# Side-chain replacements in a minibinder for a TfoX N-terminal domain-containing protein

The target is a TfoX N-terminal domain-containing protein.

Target sequence: MRDIMKYYSDDEMKHLRTTFEETVLHWPQVSTKMMFGCPCYQVNGRLFAFLVTNGLVITQLDKADREALSNQHQTTFFQAGKKIVRGWVRLSTNNKKDLDRLMPYVRKGYESALRKE

Starting binder sequence: NPLLAGMDKDEEIMVLLQMQYRTYQRIIRIRREYGDSPRARRAVRRLRRILRYLERLFDEVDN

Backbone model:
């Protein structure tokens, strides 16, 4: 039985987190804070993305963008224990090139969250 | 559950994730500081009951 729930290891993700934040924190009205052990990124208080070990989760993509993303990349939905959180798209990434390919979709999630004012 | 009433689904999931994470961290701290004493075992059992309750709340959230 696992008594420890850990979605994110900074030791493993530090270089990718730095690269991700160099782009995302320059976007208007973006803030970051640690939530449930993960670096989370919000615009006007709305979560649009967070990092997990060897991965990235985008939470604000509309259906069309999720379908487009899944046609080009292997995607899953984020799992909170046994609960599948449909709409929270998880993508594996462990290097800068893979991360850079995903950043247009992170931008789309950010823009979607920004428009929900 | 009245604690979550009025939240959208993403907010509910975030709150439950944070509560679950905090509960796991409390278990880790108790074991690190007090080992496997009878008092520590009782505290961990109570916290595991909270984790089981949170799991049921997760199952009830609409996606």
């Amino acid at each position: 039985m696992r008594d420890i729930m850990k979605y994110y290891s900074d030791d493993e993700m530090k270089h990718l987190r730095t690269t991700f934040e160099e782009t995302v924190l320059h976007w208007p009205q973006v803030s970051t804070k640690m939530m449930f052990g993960c670096p989370c990124y919000q615009v006007n208080g709305r979560l649009f993305a967070f990092l997990v070990t060897n991965g990235l989760v985008i939470t604000q993509l509309d259906k069309a963008d999720r379908e487009a993303l899944s046609n080009q990349h292997q995607t899953t939905f984020f799992q909170a224990g046994k609960k599948i959180v449909r709409g929270w798209v998880r993508l594996s990434t462990n290097n800068k090139k893979d991360l850079d390919r995903l950043m247009p979709y992170v931008r789309k999630g950010y823009e979607s969250a920004l428009r929900k004012e | 559950n009245p604690l979550l009433a009025g939240m959208d689904k993403d907010e509910e999931i975030m709150v439950l994730l944070q509560m679950q994470y905090r509960t796991y961290q409390r278990i880790i701290r108790i074991r690190r500081e007090y080992g496997d004493s009878p008092r520590a075992r009782r505290a961990v059992r109570r916290l595991r009951r909270i984790l089981r309750y949170l799991e049921r709340l997760f199952d009830e959230v609409d996606n």

All structures here are computed, and every verdict on whether binding rises, falls or holds steady is a prediction rather than a measurement.

## Design 1: I28S/E55Y

Problem: How does I28S/E55Y, with one replacement in each binder helix, compare with the starting design?

Solution: Predicted binding is weaker. Binder Ile28 rests against target Ile4, a hydrophobic contact that the small, polar serine does not maintain. Binder Tyr55 leans on target Lys83, where Glu55 only grazes target Lys82, but the binder settles in a shifted position. The starting design remains the best so far.

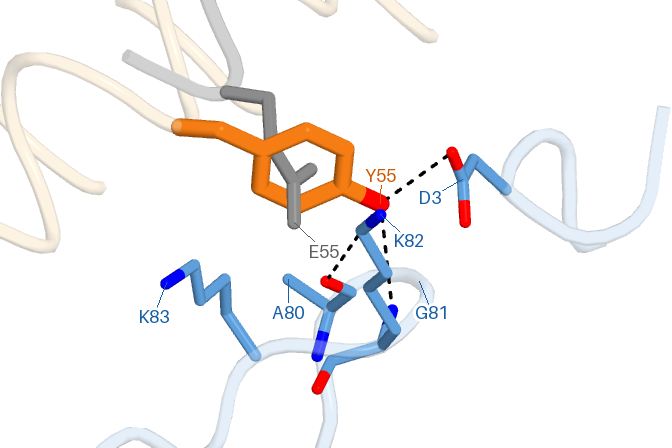
E55Y near target Lys82 and Lys83, with the old binder overlaid on the new pose, the old side chain gray, the new one orange and target residues blue. Throughout, dashed lines are the polar contacts of just the one model drawn; a bond that most other predictions lack is treated as absent in the text.

## Design 2: R48H/D62Q

Problem: What follows from R48H/D62Q, both in the binder's second helix?

Solution: The pair is predicted to be advantageous and is carried forward. Binder Asp62 has no lasting target contact, whereas the longer Gln62 hydrogen-bonds to the backbone of target Ile84 and Arg86, and its own backbone bonds to Arg86. These bonds plausibly outweigh the loss of the salt bridge between binder Arg48 and target Asp3, although neither replacement is tested alone.

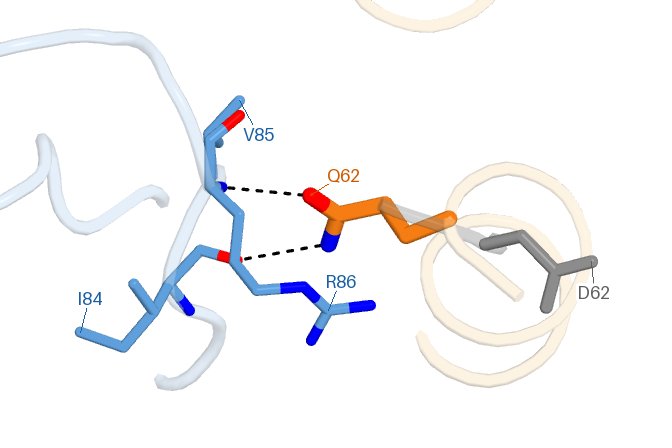
D62Q beside target Ile84, Val85 and Arg86.

## Design 3: D10E/Q62Y

Problem: How does Design 2 respond to D10E in the first helix and Q62Y in the second?

Solution: Predicted binding is greatly reduced. Binder Asp10 hydrogen-bonds to target Gln60 and Trp88, while the longer Glu10 keeps only the Trp88 bond. Binder Tyr62 lies against target Val85 and Arg86 and still bonds to the Arg86 backbone, but loses the bond to Ile84. Both sites may depend on precise polar geometry. Design 2 stays.

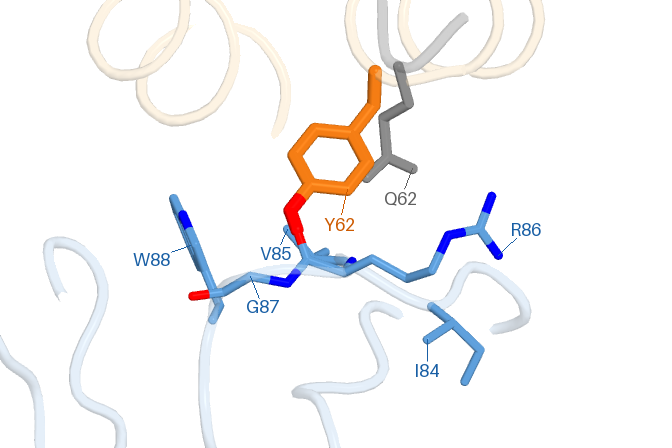
Q62Y alongside target Ile84 through Trp88.

## Design 4: L17Q/Q62M

Problem: What happens when L17Q/Q62M makes one site polar and another nonpolar?

Solution: The change is predicted to be severely damaging. Binder Leu17 fills a hydrophobic patch of target Phe36, Phe78, Ala80 and Trp88, of which Gln17 touches only Trp88. The binder docks differently, with Met62 occupying that patch and the former bonds to target Ile84 and Arg86 gone. The patch appears to prefer a nonpolar partner. Neither replacement is kept.

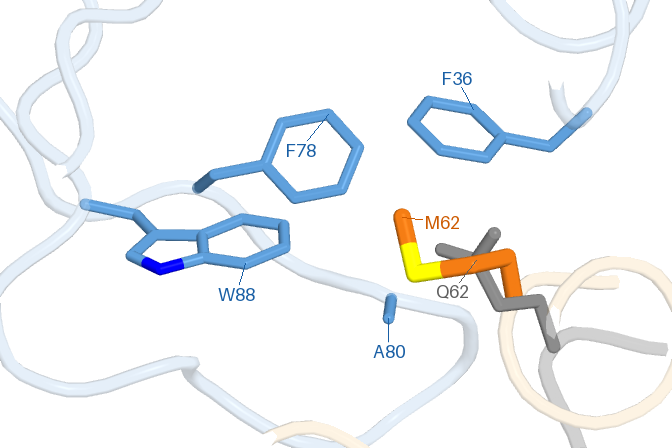
Q62M with target Phe36, Phe78, Ala80 and Trp88, the old binder superimposed on the new pose.

## Design 5: E11M/D59P

Problem: How does Design 2 fare with E11M in the first helix and D59P in the second?

Solution: Predicted binding is much weaker, so Design 2 stands. Unlike Glu11, binder Met11 reaches target Met35, Gln42 and Leu47. However, Pro59 gives up the salt bridge from binder Asp59 to target Lys83, and proline, lacking a backbone NH, may distort the helix. The binder moves, and its Gln62 loses the bond to target Ile84.

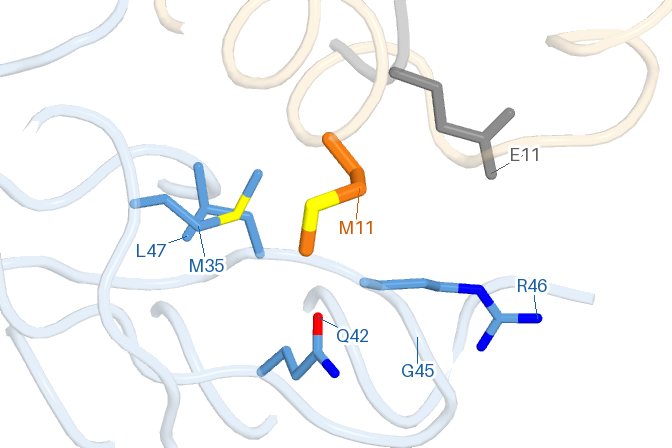
E11M near target Met35, Gln42, Arg46 and Leu47.

## Design 6: Q18Y/Y24V

Problem: What is the effect of Q18Y/Y24V, which adds one ring to the first helix and removes another?

Solution: This is predicted to destabilize the complex substantially and is not retained. Binder Tyr18 touches target Phe36 but lacks the hydrogen bond that Gln18 makes to its backbone. Binder Val24 seems too short to replace Tyr24 against target Asp3 and Met5. As the binder repositions, its Leu17 also leaves target Phe36 and Phe78.

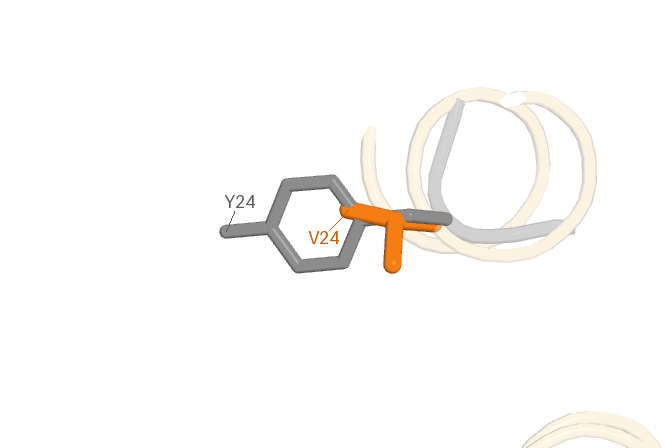
Y24V, with the old binder overlaid on the new pose and no target residue near enough to draw.

## Design 7: Y21E/F58E

Problem: What comes of Y21E/F58E, which exchanges an aromatic residue in each helix for glutamate?

Solution: Predicted binding is reduced. Binder Tyr21 covers target Phe36 and Gly37; in a displaced pose, Glu21 keeps Phe36 and hydrogen-bonds to target Tyr7 and the Gly81 backbone. Binder Glu58 forms salt bridges with target Lys83 and Arg86, where Phe58 is only loosely engaged. These gains may not repay the lost ring and the lost bond from binder Gln18 to target Phe36. Design 2 stays.

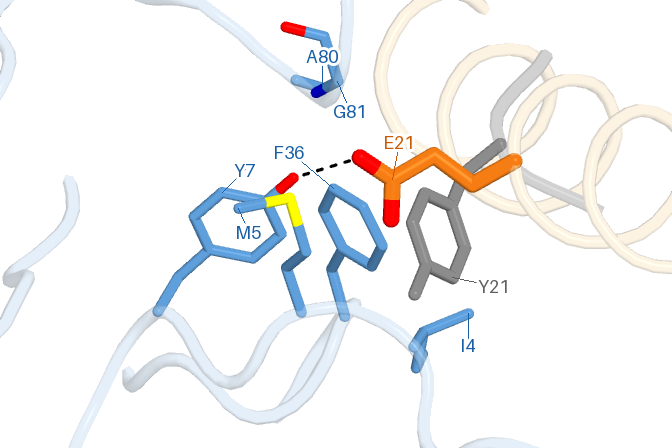
Y21E among target Tyr7, Phe36, Ala80 and Gly81, with the old binder laid over the new pose.

## Design 8: D8E/N63E

Problem: What do glutamates do in the binder's terminal loops, as in D8E/N63E?

Solution: They are predicted to be tolerated, with binding essentially unchanged. Binder Glu8 turns the faint contact of Asp8 with target Arg46 into a salt bridge, while binder Glu63, like Asn63 before it, only brushes target Arg86. A charge pair on a flexible loop may be worth little. Design 2 remains the best design so far.

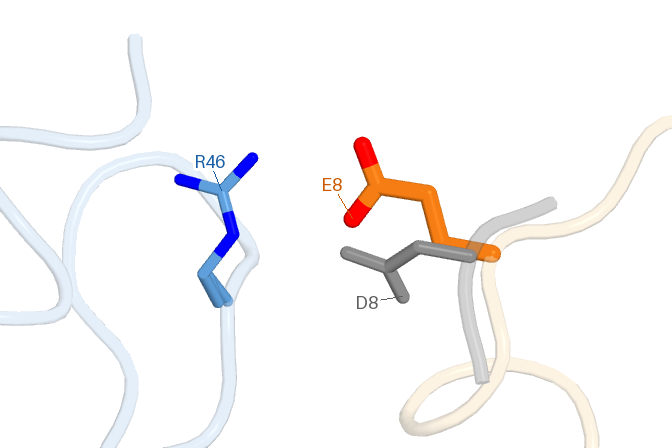
D8E next to target Arg46.

## Design 9: Q20D/Y21N

Problem: How does shortening two neighboring first-helix residues, Q20D/Y21N, affect Design 2?

Solution: The pair is predicted to be damaging and is dropped. Binder Gln20 touches target Met5 and bonds to the Ala80 backbone; Asp20 trades both for a salt bridge with target Lys83. Binder Asn21 keeps target Phe36 but not Gly37. The binder slides, and its Glu55 and Asp59 lose Lys83, so the new bridge may merely replace an existing one.

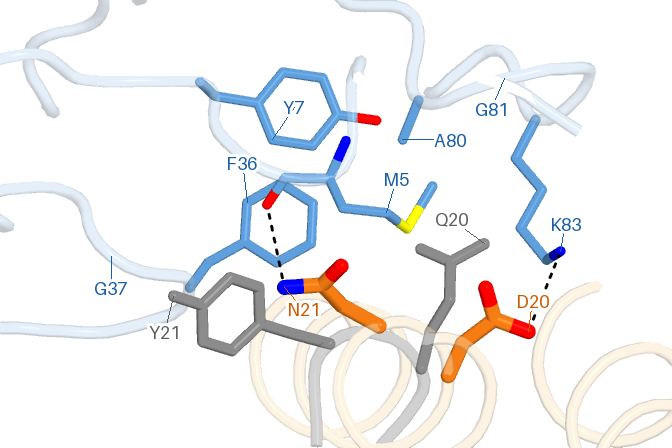
Q20D and Y21N with target Met5, Phe36, Gly37, Ala80 and Lys83.

## Design 10: D10S/Y21H

Problem: What results from two smaller side chains in the first helix, D10S/Y21H?

Solution: Predicted binding is weaker than for Design 2, which stays. Binder Ser10 only skims target Gln60 and Trp88, losing the hydrogen bonds of Asp10. Binder His21 meets target Phe36 but, unlike tyrosine, misses Gly37. Either loss of reach could explain the result.

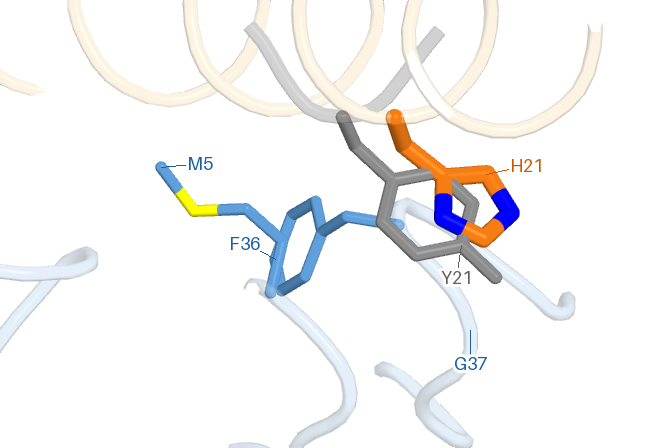
Y21H beside target Met5, Phe36 and Gly37.

## Design 11: D10R/I13F

Problem: What does D10R/I13F, a charge reversal and a new ring in the first helix, do to Design 2?

Solution: A large drop in binding is predicted, and neither replacement is kept. Binder Arg10 exchanges the bonds to target Gln60 and Trp88 for one to the Thr59 backbone, and brings positive charge close to target Arg66 and Lys116. Binder Phe13 contacts target Val85 and Trp88 just as Ile13 does. Repulsion is the likelier cause, though it is not isolated.

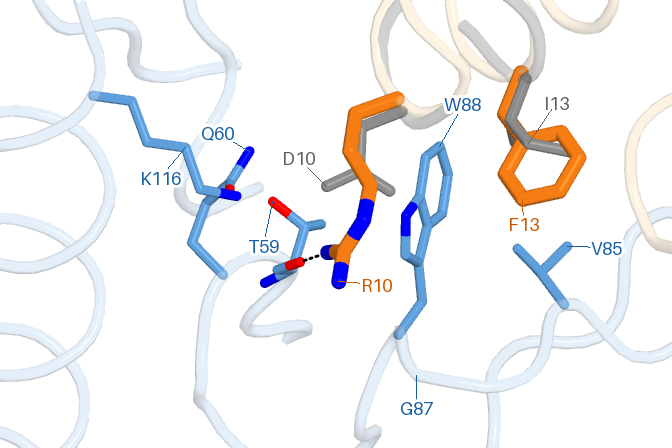
D10R and I13F with target Thr59, Gln60, Val85, Trp88 and Lys116.

## Design 12: Y21P/Q62L

Problem: How does Design 2 fare with Y21P in the first helix and Q62L in the second?

Solution: These replacements are predicted to destabilize the complex, leaving Design 2 in place. Binder Pro21 abandons target Phe36 and Gly37, scarcely reaches target Ile4, and may strain its helix. Binder Leu62 nestles against target Lys83 and Val85, but its hydrocarbon side chain cannot reproduce glutamine's hydrogen bonds to the target backbone.

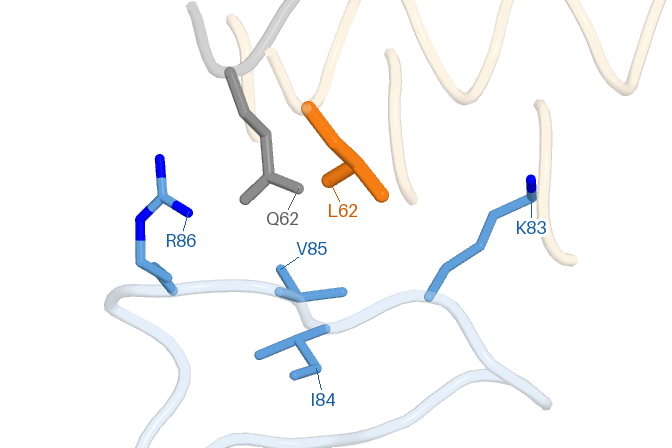
Q62L beside target Lys83 through Arg86.

## Design 13: M14E/Q18E

Problem: What follows from placing two glutamates one turn apart in the first helix, M14E/Q18E?

Solution: Predicted binding is improved, making this the best design so far. Binder Glu14 preserves methionine's contacts with target Met35 and Leu47 and also touches Trp88. Binder Glu18 retains the hydrogen bond to the target Phe36 backbone and now presses against that residue too. Neither forms a salt bridge, so closer fit may matter, but the contacts do not clearly explain the gain.

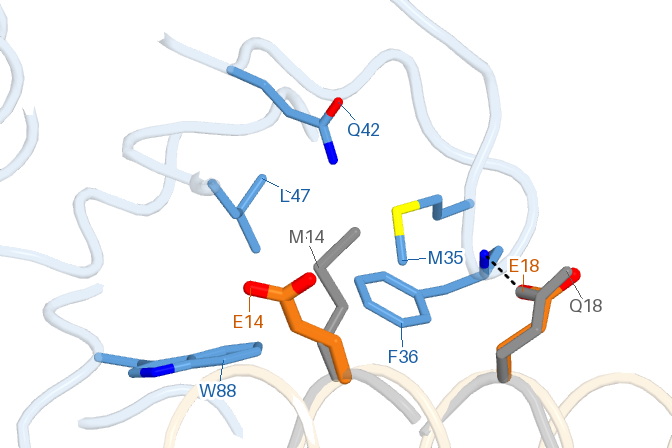
M14E and Q18E with target Met35, Phe36, Leu47 and Trp88.

## Design 14: Q20Y/Q25W

Problem: How does Design 13 respond to two aromatic replacements in the first helix, Q20Y/Q25W?

Solution: Predicted binding is reduced, and Design 13 stays. Binder Tyr20 simply repeats the contact of Gln20 with target Met5. Binder Trp25 trades glutamine's hydrogen bond to target Asp3 for one to the Met5 backbone, lying against Met5 and Lys6. The bulk may disturb its neighbors, since binder Tyr24 loses target Ile4 and binder Ile28 loses target Met1.

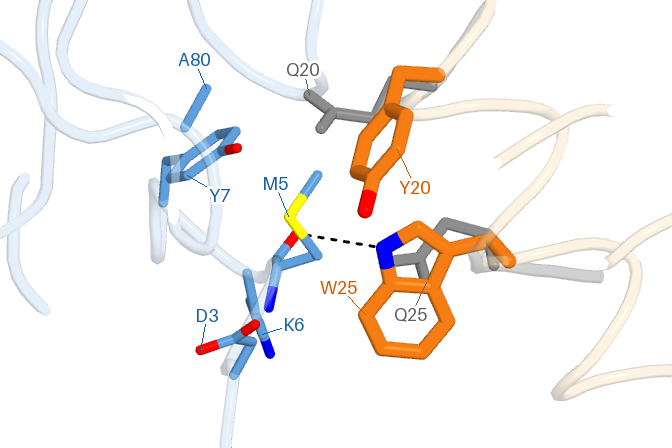
Q20Y and Q25W near target Asp3, Met5, Lys6 and Ala80.

## Design 15: E18M/Y21S

Problem: What is the effect of E18M/Y21S, again in the first helix, on Design 13?

Solution: The pair is predicted to be highly damaging and is discarded. Binder Met18 touches target Met35, but cannot supply glutamate's hydrogen bond to the Phe36 backbone. Binder Tyr21 spans target Met5, Phe36 and Gly37, whereas Ser21 reaches only Phe36. Losing both a polar anchor and a broad ring around the same loop probably accounts for the decline.

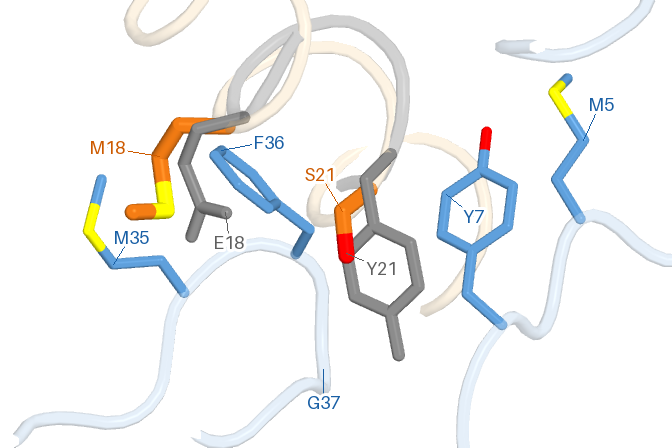
E18M and Y21S with target Met5, Met35, Phe36 and Gly37.

## Design 16: L17V/Q20R

Problem: How does L17V/Q20R, which shortens one first-helix side chain and lengthens another, compare with Design 13?

Solution: Predicted binding is stronger, and both replacements are kept. Binder Val17 loses leucine's contact with target Val85 but stays against Phe36, Ala80 and Trp88. Binder Arg20 preserves glutamine's contact with target Met5, extends along Lys83 and hydrogen-bonds to the Ala80 backbone. That extra reach may supply the gain, which comes even though binder Asp10 loses its bond to target Gln60.

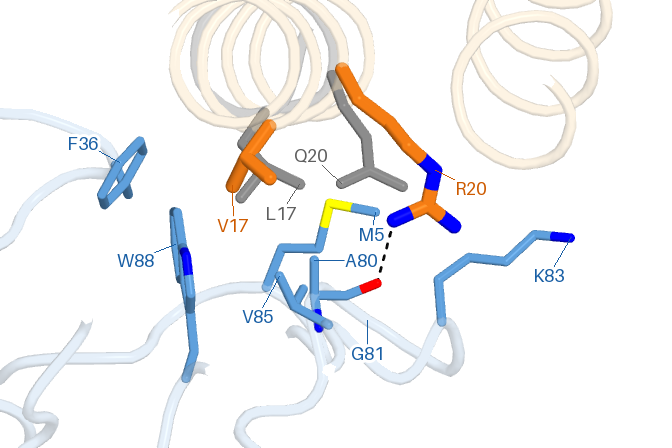
L17V and Q20R with target Met5, Phe36, Ala80, Lys83 and Trp88.

## The final design

Design 16 is the best overall. It combines R48H/D62Q, M14E/Q18E and L17V/Q20R, has a confidently modelled interface, and is predicted to bind much more strongly than the starting design.

Final binder sequence: NPLLAGMDKDEEIEVLVEMRYRTYQRIIRIRREYGDSPRARRAVRRLHRILRYLERLFDEVQN

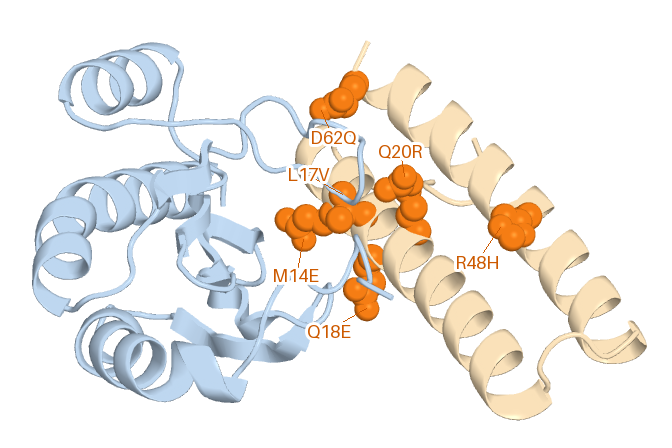
The whole final complex, with the target pale blue, the binder pale orange and side chains that differ from the start as orange spheres.

## What the target wants from a binder

Because every replacement comes paired with another, preferences at single positions are inferences.

In the binder's first helix, the predictions favor a nonpolar residue at position 17 against target Phe36, Ala80 and Trp88, supported by binder Ile13 and Glu14. Position 18 suits glutamate or glutamine, which can bond to the target Phe36 backbone. Tyrosine is favored at 21, where every alternative belongs to a design with weaker predicted binding, and binder Tyr24 and Ile28 cover the target's N-terminal loop. Arginine suits position 20, reaching the target Ala80 backbone. Position 10 favors aspartate, which ends up forming salt bridges with target Arg46 and Lys116.

In the second helix, the predictions favor glutamine at 62 for the backbone of target Ile84 and Arg86, with binder Asp59 pairing with target Lys83.

They disfavor positive charge at binder position 10, a polar residue at 17, smaller side chains at 21 and 24, aromatic or nonpolar residues at 18 and 62, and proline within the helices. A new salt bridge alone does not ensure better predicted binding, especially when the binder moves and gives up established contacts.